# A minibinder for a Microbacterium DUF2795 protein

A surface that mixes nonpolar side chains with arginines poses a double problem: a binder has to cover the greasy parts without leaving nearby charges and polar groups badly partnered. The site on this DUF2795 domain-containing protein from Microbacterium is such a surface, built from helices and adjoining loops. The structures and effects described here all come from computation, and none was measured in an experiment.

Target sequence: MANDPVTRIELYYAIENAFTSPPTDAAALIAAAREHHARPEIIDVLGNLPEGEQFRRLRDVWEHFPDMPTGAVDTLKPTAEGQN

Starting binder, 65 residues: PSAEDVLDIVGYAPSDREREAAIRLLGVSERMADRVARMGSRSKSPNQRRLARFLRRRKRRLAAA

Folding the sequences together gives this model.
């Protein structure tokens, strides 16, 4: 199976619910991603976050992933079938 | 998504093509795009100022169509 890179838009949709009561942390981000049924690559990326760090907004997470693609161009974006 | 979320996602897009695609994928309304443009215009971030300029050009294109 092709190994698609994790993108900012995909990650956002997986973790957005963790930001309804900021600040949040890595454990809460992972829990939100699992509840979203995120693919294992999303869980692995979130596993790189420091356990003790608090995140108040998306850009706090992005500081750990400065090169993550946005995910809006066809060649890097999952198909509609993958966004059920 | 909130205006802050849009700034934090679309502000990382490397080109106008990707900005447009991200705006459509996120479902950003014209009202939200106006808010994002105002916030981005005041930002210290060059990427967010670039996004604001893109959104103003986009608004003019859509108004002319």

The target presents I9, Y12, Y13, L58 and W62, together with the basic R8, R57 and R59 and a loop around T70 to A72. The binder meets them mainly with its first two helices. Each mutant is made from, and compared with, the template, meaning the best design so far. Edits always refer to the binder. Both chains have an I9 and a Y12, so target residues are labelled as such.

## The facing sides of helices 1 and 2

The double edit A13V and L25A is predicted to diminish binding sharply. In the template, A13 lies in a loop and only grazes target T70, while L25 on helix 2 rests against target I9. The mutant has no reliable modelled pose. Alanine may be too short to cover that isoleucine, or branched valine may crowd the loop, but the effects cannot be separated.

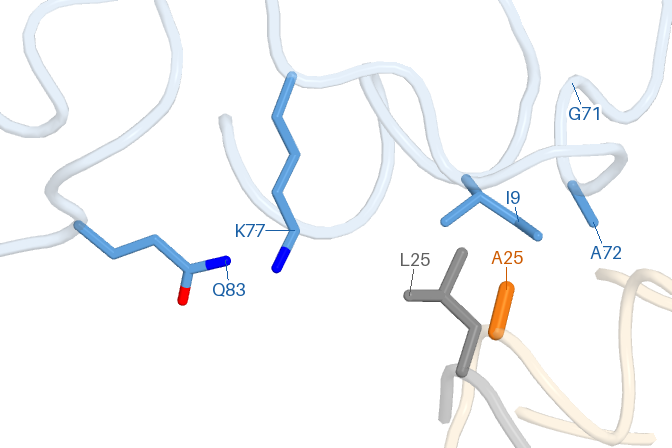
L25A near target I9, G71 and A72, with the old side chain in gray, the new one in orange and target residues in blue. Each close-up shows one of several predicted models, with close polar atoms joined by dashes; only those that persist from model to model count as bonds in the text.

With E4M, D5Y and A22E, the mutant ranks far lower and cannot be placed with confidence. On helix 1, E4 forms a salt bridge with target R57, and D5 hydrogen-bonds to target Y12 while lying against it and target L58. The edits remove both acids and put a new one at position 22, where alanine just brushes target I9, T70 and A72. Any of these could be costly.

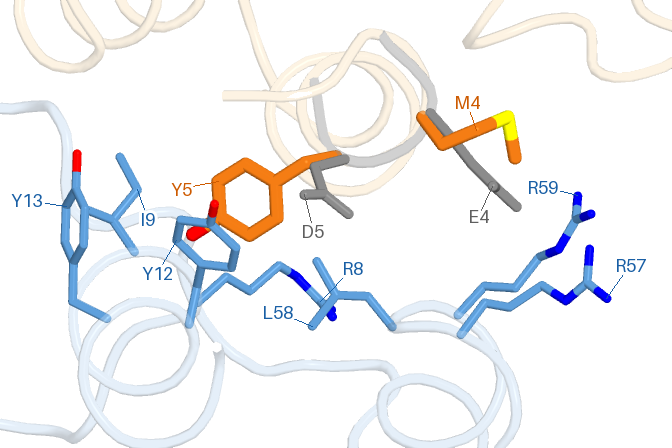
D5Y and E4M laid onto the earlier design's pose, near target Y12, R57, L58 and R59.

Predicted binding is greatly reduced by P1A with D5K, and again no dependable pose emerges. Alanine lacks the proline ring that sits on target Y12. Lysine reverses the charge at position 5, which plausibly suits an arginine-rich site poorly, though it is not tested alone.

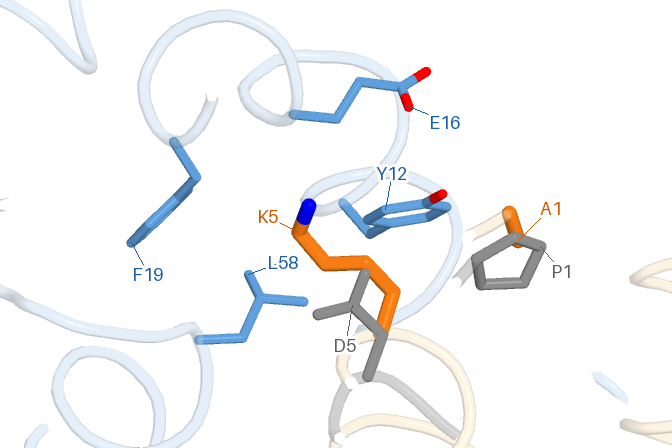
D5K and P1A beside target Y12, E16, F19 and L58.

## The rim of the interface

The mutant carrying P1R and E18Q ranks lower. R1 keeps the contact with target Y12 and also reaches target Y13. On helix 2, E18 lies against target V73, whereas Q18 only skims target T70 and A72. Both edits make the binder more positive, a possible drawback here, and the added aromatic contact brings no net gain.

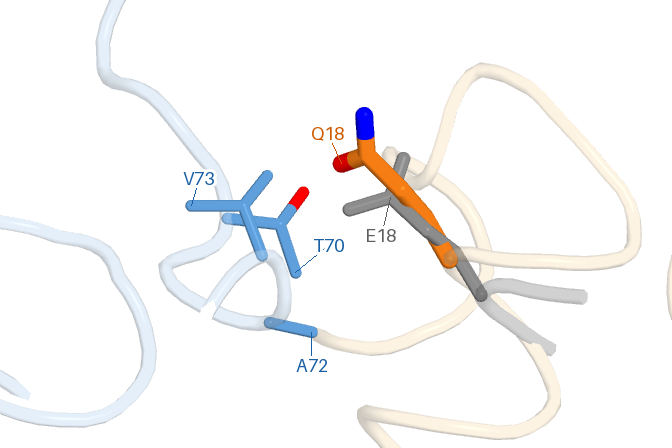
E18Q next to target T70, A72 and V73.

E4R alone is predicted to diminish binding. The salt bridge with target R57 gives way to two positive charges close together, and binder D8 also loses its packing against target R59. Since nothing else is edited, this is direct support for an acid over a base at position 4, most likely because it complements the arginine.

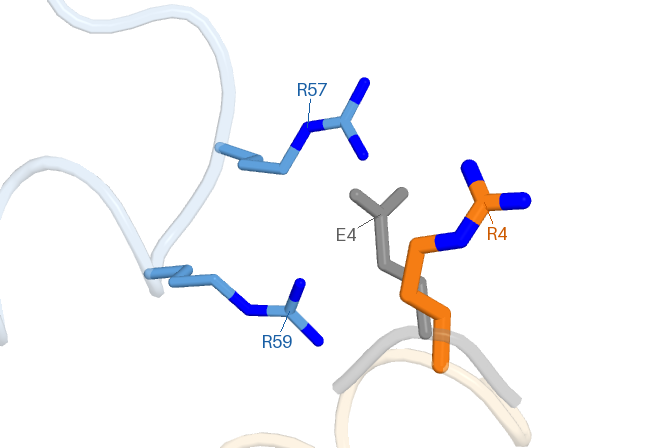
E4R with target R57 and R59.

Combining P1Y with E18M leaves predicted binding much reduced. The template's contacts from P1 to target Y12 and from E18 to target V73 might seem to invite larger nonpolar groups, yet the mutant finds no convincing pose. The old contacts do not reveal which edit is responsible.

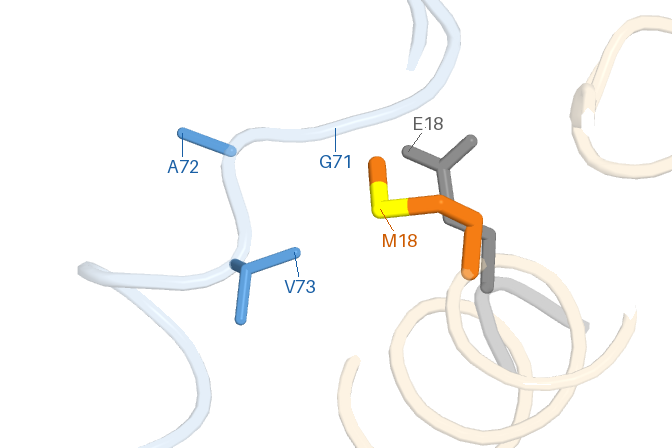
E18M near target G71, A72 and V73.

## The nonpolar centre

Three aromatic edits, I9W, E18F and L26Y, give a mutant that ranks far lower, with its placement uncertain. Binder I9 nestles among target I9, Y12 and L58, L26 leans on target Y13, and E18 meets target V73. Tryptophan may be too large for a space that isoleucine already fills, although the other two rings could contribute as well.

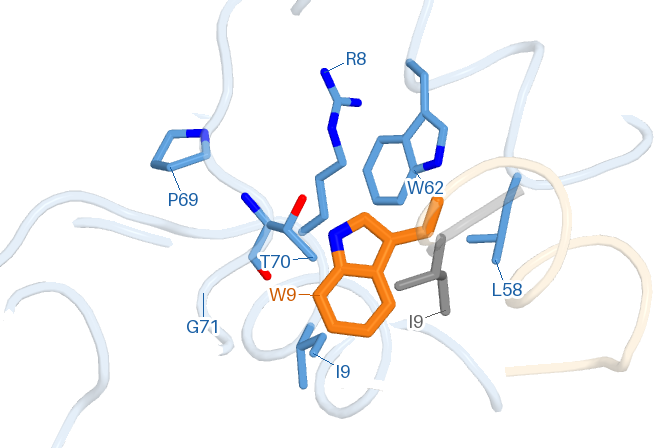
I9W laid onto the earlier design's pose, among target R8, I9, L58 and W62.

Y12N together with A13L is predicted to diminish binding severely, and no trustworthy pose remains. Binder Y12, at the end of helix 1, lies against target R8 and W62. An aromatic ring suits both neighbours, and the small amide of asparagine cannot offer the same surface. Leucine meanwhile adds bulk beside target T70, so the cause may be shared.

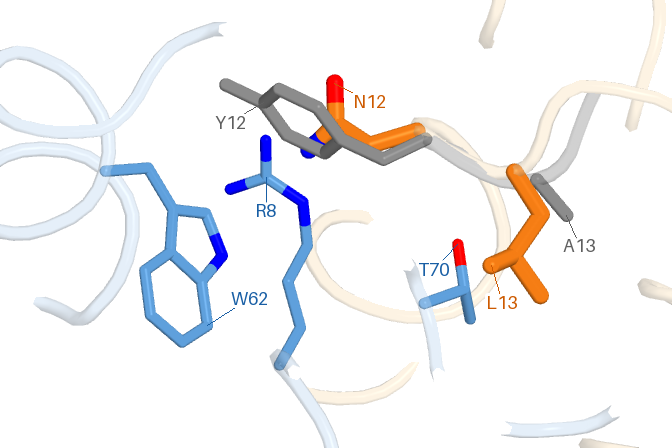
Y12N and A13L laid onto the earlier design's pose, with target R8, W62 and T70.

## Position 5 and the surrounding surface

D5Q with R17K is predicted to boost binding, and this mutant becomes the template. Q5 stays against target L58 but gives up the hydrogen bond and packing that D5 has with target Y12. Position 17, on helix 2, has no steady target contact with either side chain. The contacts do not explain the gain, though a neutral amide may be easier than a carboxylate to bury beside leucine.

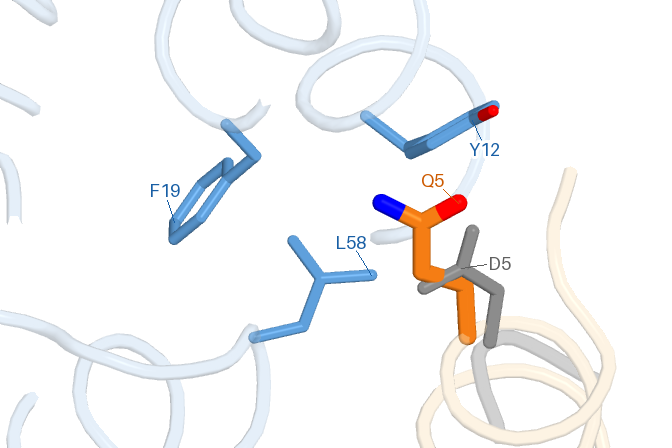
D5Q beside target Y12, F19 and L58.

The reversion K17R leaves predicted binding essentially unchanged, so the template keeps K17. Unlike the lysine, the arginine here forms a salt bridge with target D74, but to no evident benefit. This mutant differs from the starting binder only by D5Q, which points to Q5 as the source of the preceding gain.

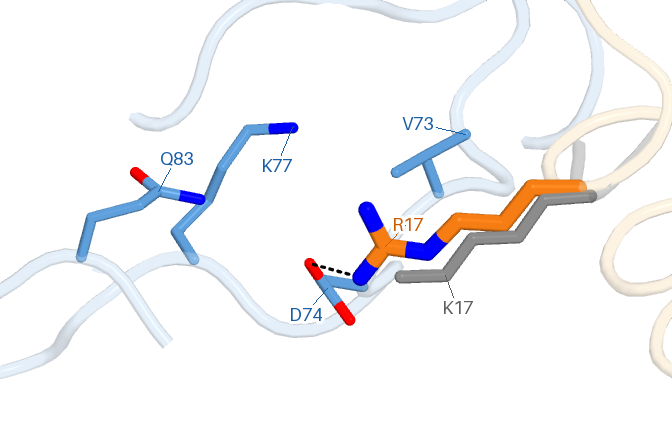
K17R near target V73, D74 and K77.

A mutant with P1T, Q5Y and D8Y ranks far lower and lacks a credible pose. In the template, D8 on helix 1 packs against target L58 and R59, pairs with the charge of R59 and hydrogen-bonds to its backbone, while a further backbone hydrogen bond links it to target W62. Tyrosine cannot reproduce that charge pairing. However, the edits also disturb P1 on target Y12 and Q5 on target L58, so D8Y cannot be singled out.

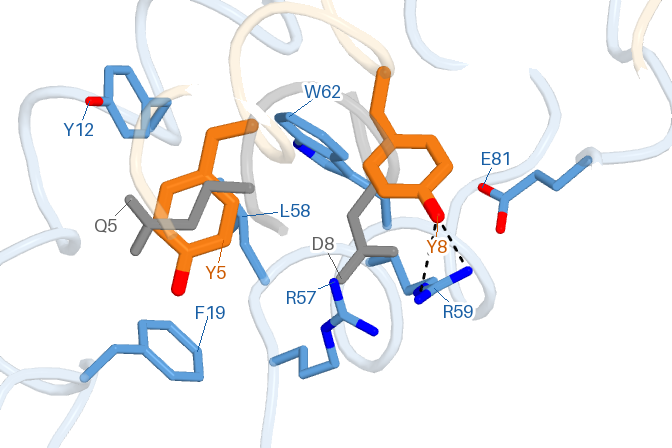
D8Y and Q5Y near target Y12, R57, L58, R59 and W62.

Pairing P1T with A22V greatly reduces predicted binding, with no pose that can be relied on. Threonine replaces the ring resting on target Y12, and valine enlarges a side chain that only just reaches target I9 and A72. That light touch need not mean there is spare room, and valine also favors helices less than alanine does.

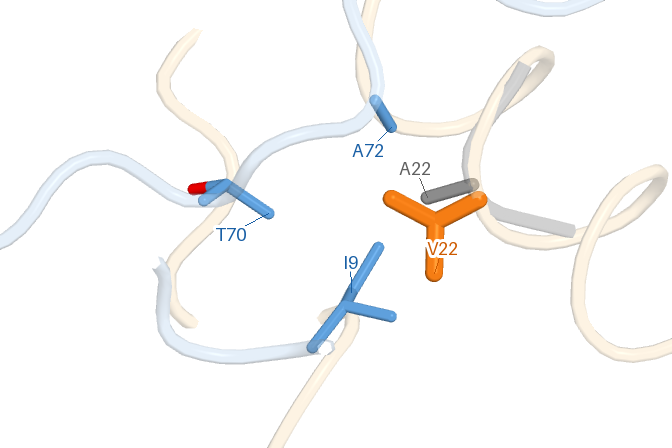
A22V with target I9, T70 and A72.

For Y12K with L25T, predicted binding is again much reduced and the pose is unresolved. Lysine puts a positive charge where the binder's tyrosine meets target R8 and W62, and threonine shortens the side chain that covers target I9. Either loss of packing is a reasonable explanation.

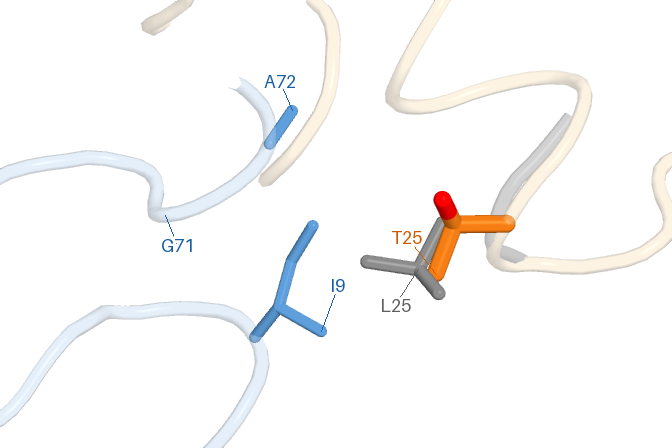
L25T laid onto the earlier design's pose, near target I9, G71 and A72.

The single edit Q5M ranks far lower. Where Q5 packs only against target L58, M5 also contacts target Y12 and F19, so the extra packing does not account for the result. Methionine and glutamine are similar in length, which suggests that the polar amide matters more here than added nonpolar surface.

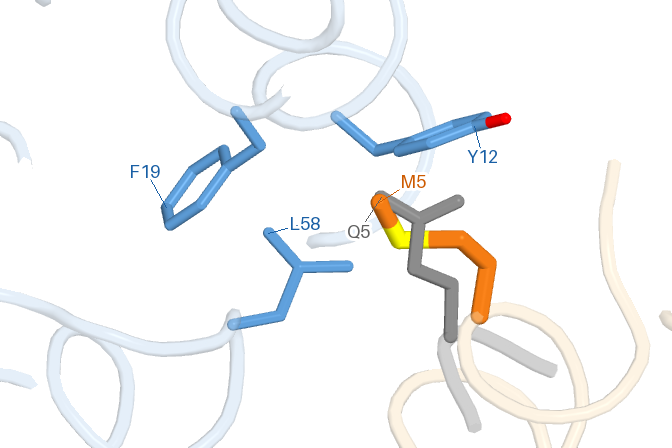
Q5M among target Y12, F19 and L58.

## Helix 2 and the target loop

E18Q combined with L25F is predicted to diminish binding. F25 retains the contact with target I9 and extends to target A72, while Q18 loses target V73 and only brushes target D74. Both mutants containing E18Q have ranked lower, hinting that the glutamate is useful, but each carries another edit.

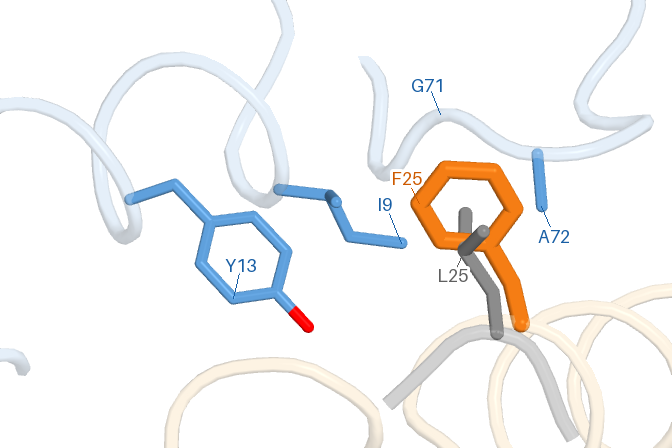
L25F beside target I9, Y13, G71 and A72.

Predicted binding is improved by R19K, which is carried into the template. Neither arginine nor lysine at this helix 2 position makes a steady contact with the target, and the charge is the same. The contacts offer no explanation, and any effect is presumably indirect.

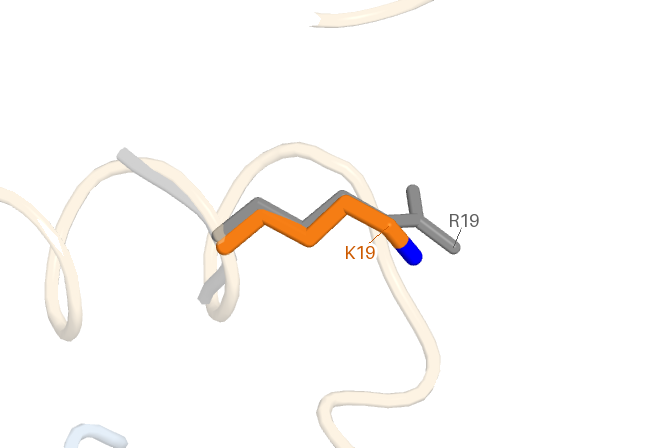
R19K, with no target residue close enough to be drawn.

With G11S, L25Q and S45D, the mutant ranks higher and becomes the template. L25 had been touching target I9 and A72. Q25 still packs against target I9, and its amide hydrogen-bonds to the backbone of target A72. Position 11 in helix 1 and position 45 in a loop have no steady target contact before or after.

The pose also shifts. Q5 gains a hydrogen bond to target Y12, and A13 a backbone hydrogen bond to target T70. E4 loses its packing on target R57 and a salt bridge with target R59, though it remains paired with R57, and A21 leaves target A72. Glutamine's ability to pack and hydrogen-bond at once is an appealing explanation, but no single edit can be credited.

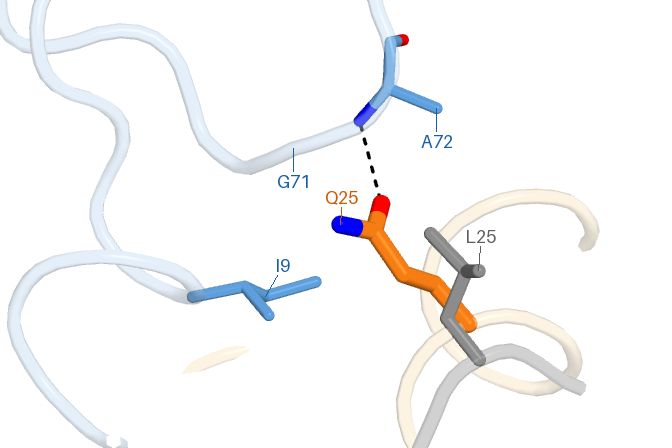
L25Q with target I9, G71 and A72.

## What the target wants

The best design overall carries D5Q, G11S, R17K, R19K, L25Q and S45D. It ranks far higher than the starting binder, and its predicted interface is confident.

Final binder: PSAEQVLDIVSYAPSDKEKEAAIRQLGVSERMADRVARMGSRSKDPNQRRLARFLRRRKRRLAAA

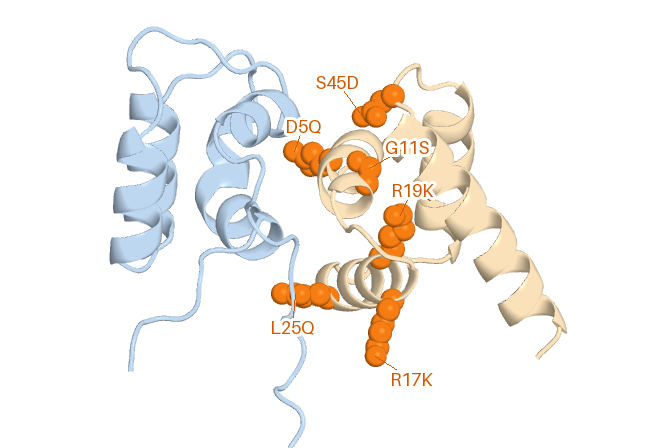
The whole final complex, with the target in pale blue, the binder in pale orange and the side chains that differ from the start as orange spheres.

The predictions favor a compact nonpolar centre edged with acids and amides. Binder I9 fits among target I9, Y12 and L58, and L26 covers target I9 and Y13. The aromatic binder Y12 lies against target R8, R59 and W62, with P1 resting on target Y12. Support for these residues comes from their contacts and from combined edits, so their individual importance is uncertain.

The clearest preferences are an acid at position 4, facing target R57, and glutamine at position 5, beside target Y12 and L58. The best design also keeps the acid D8 by target R59, small alanines at 13 and 22, and a glutamine at 25 that reaches both target I9 and the loop backbone.

The predictions argue against arginine at position 4 and methionine at position 5 and, less directly, against new aromatic bulk or removal of the ring at position 12. An added contact is not enough reason to keep an edit, since several mutants gain one with no improvement in predicted binding.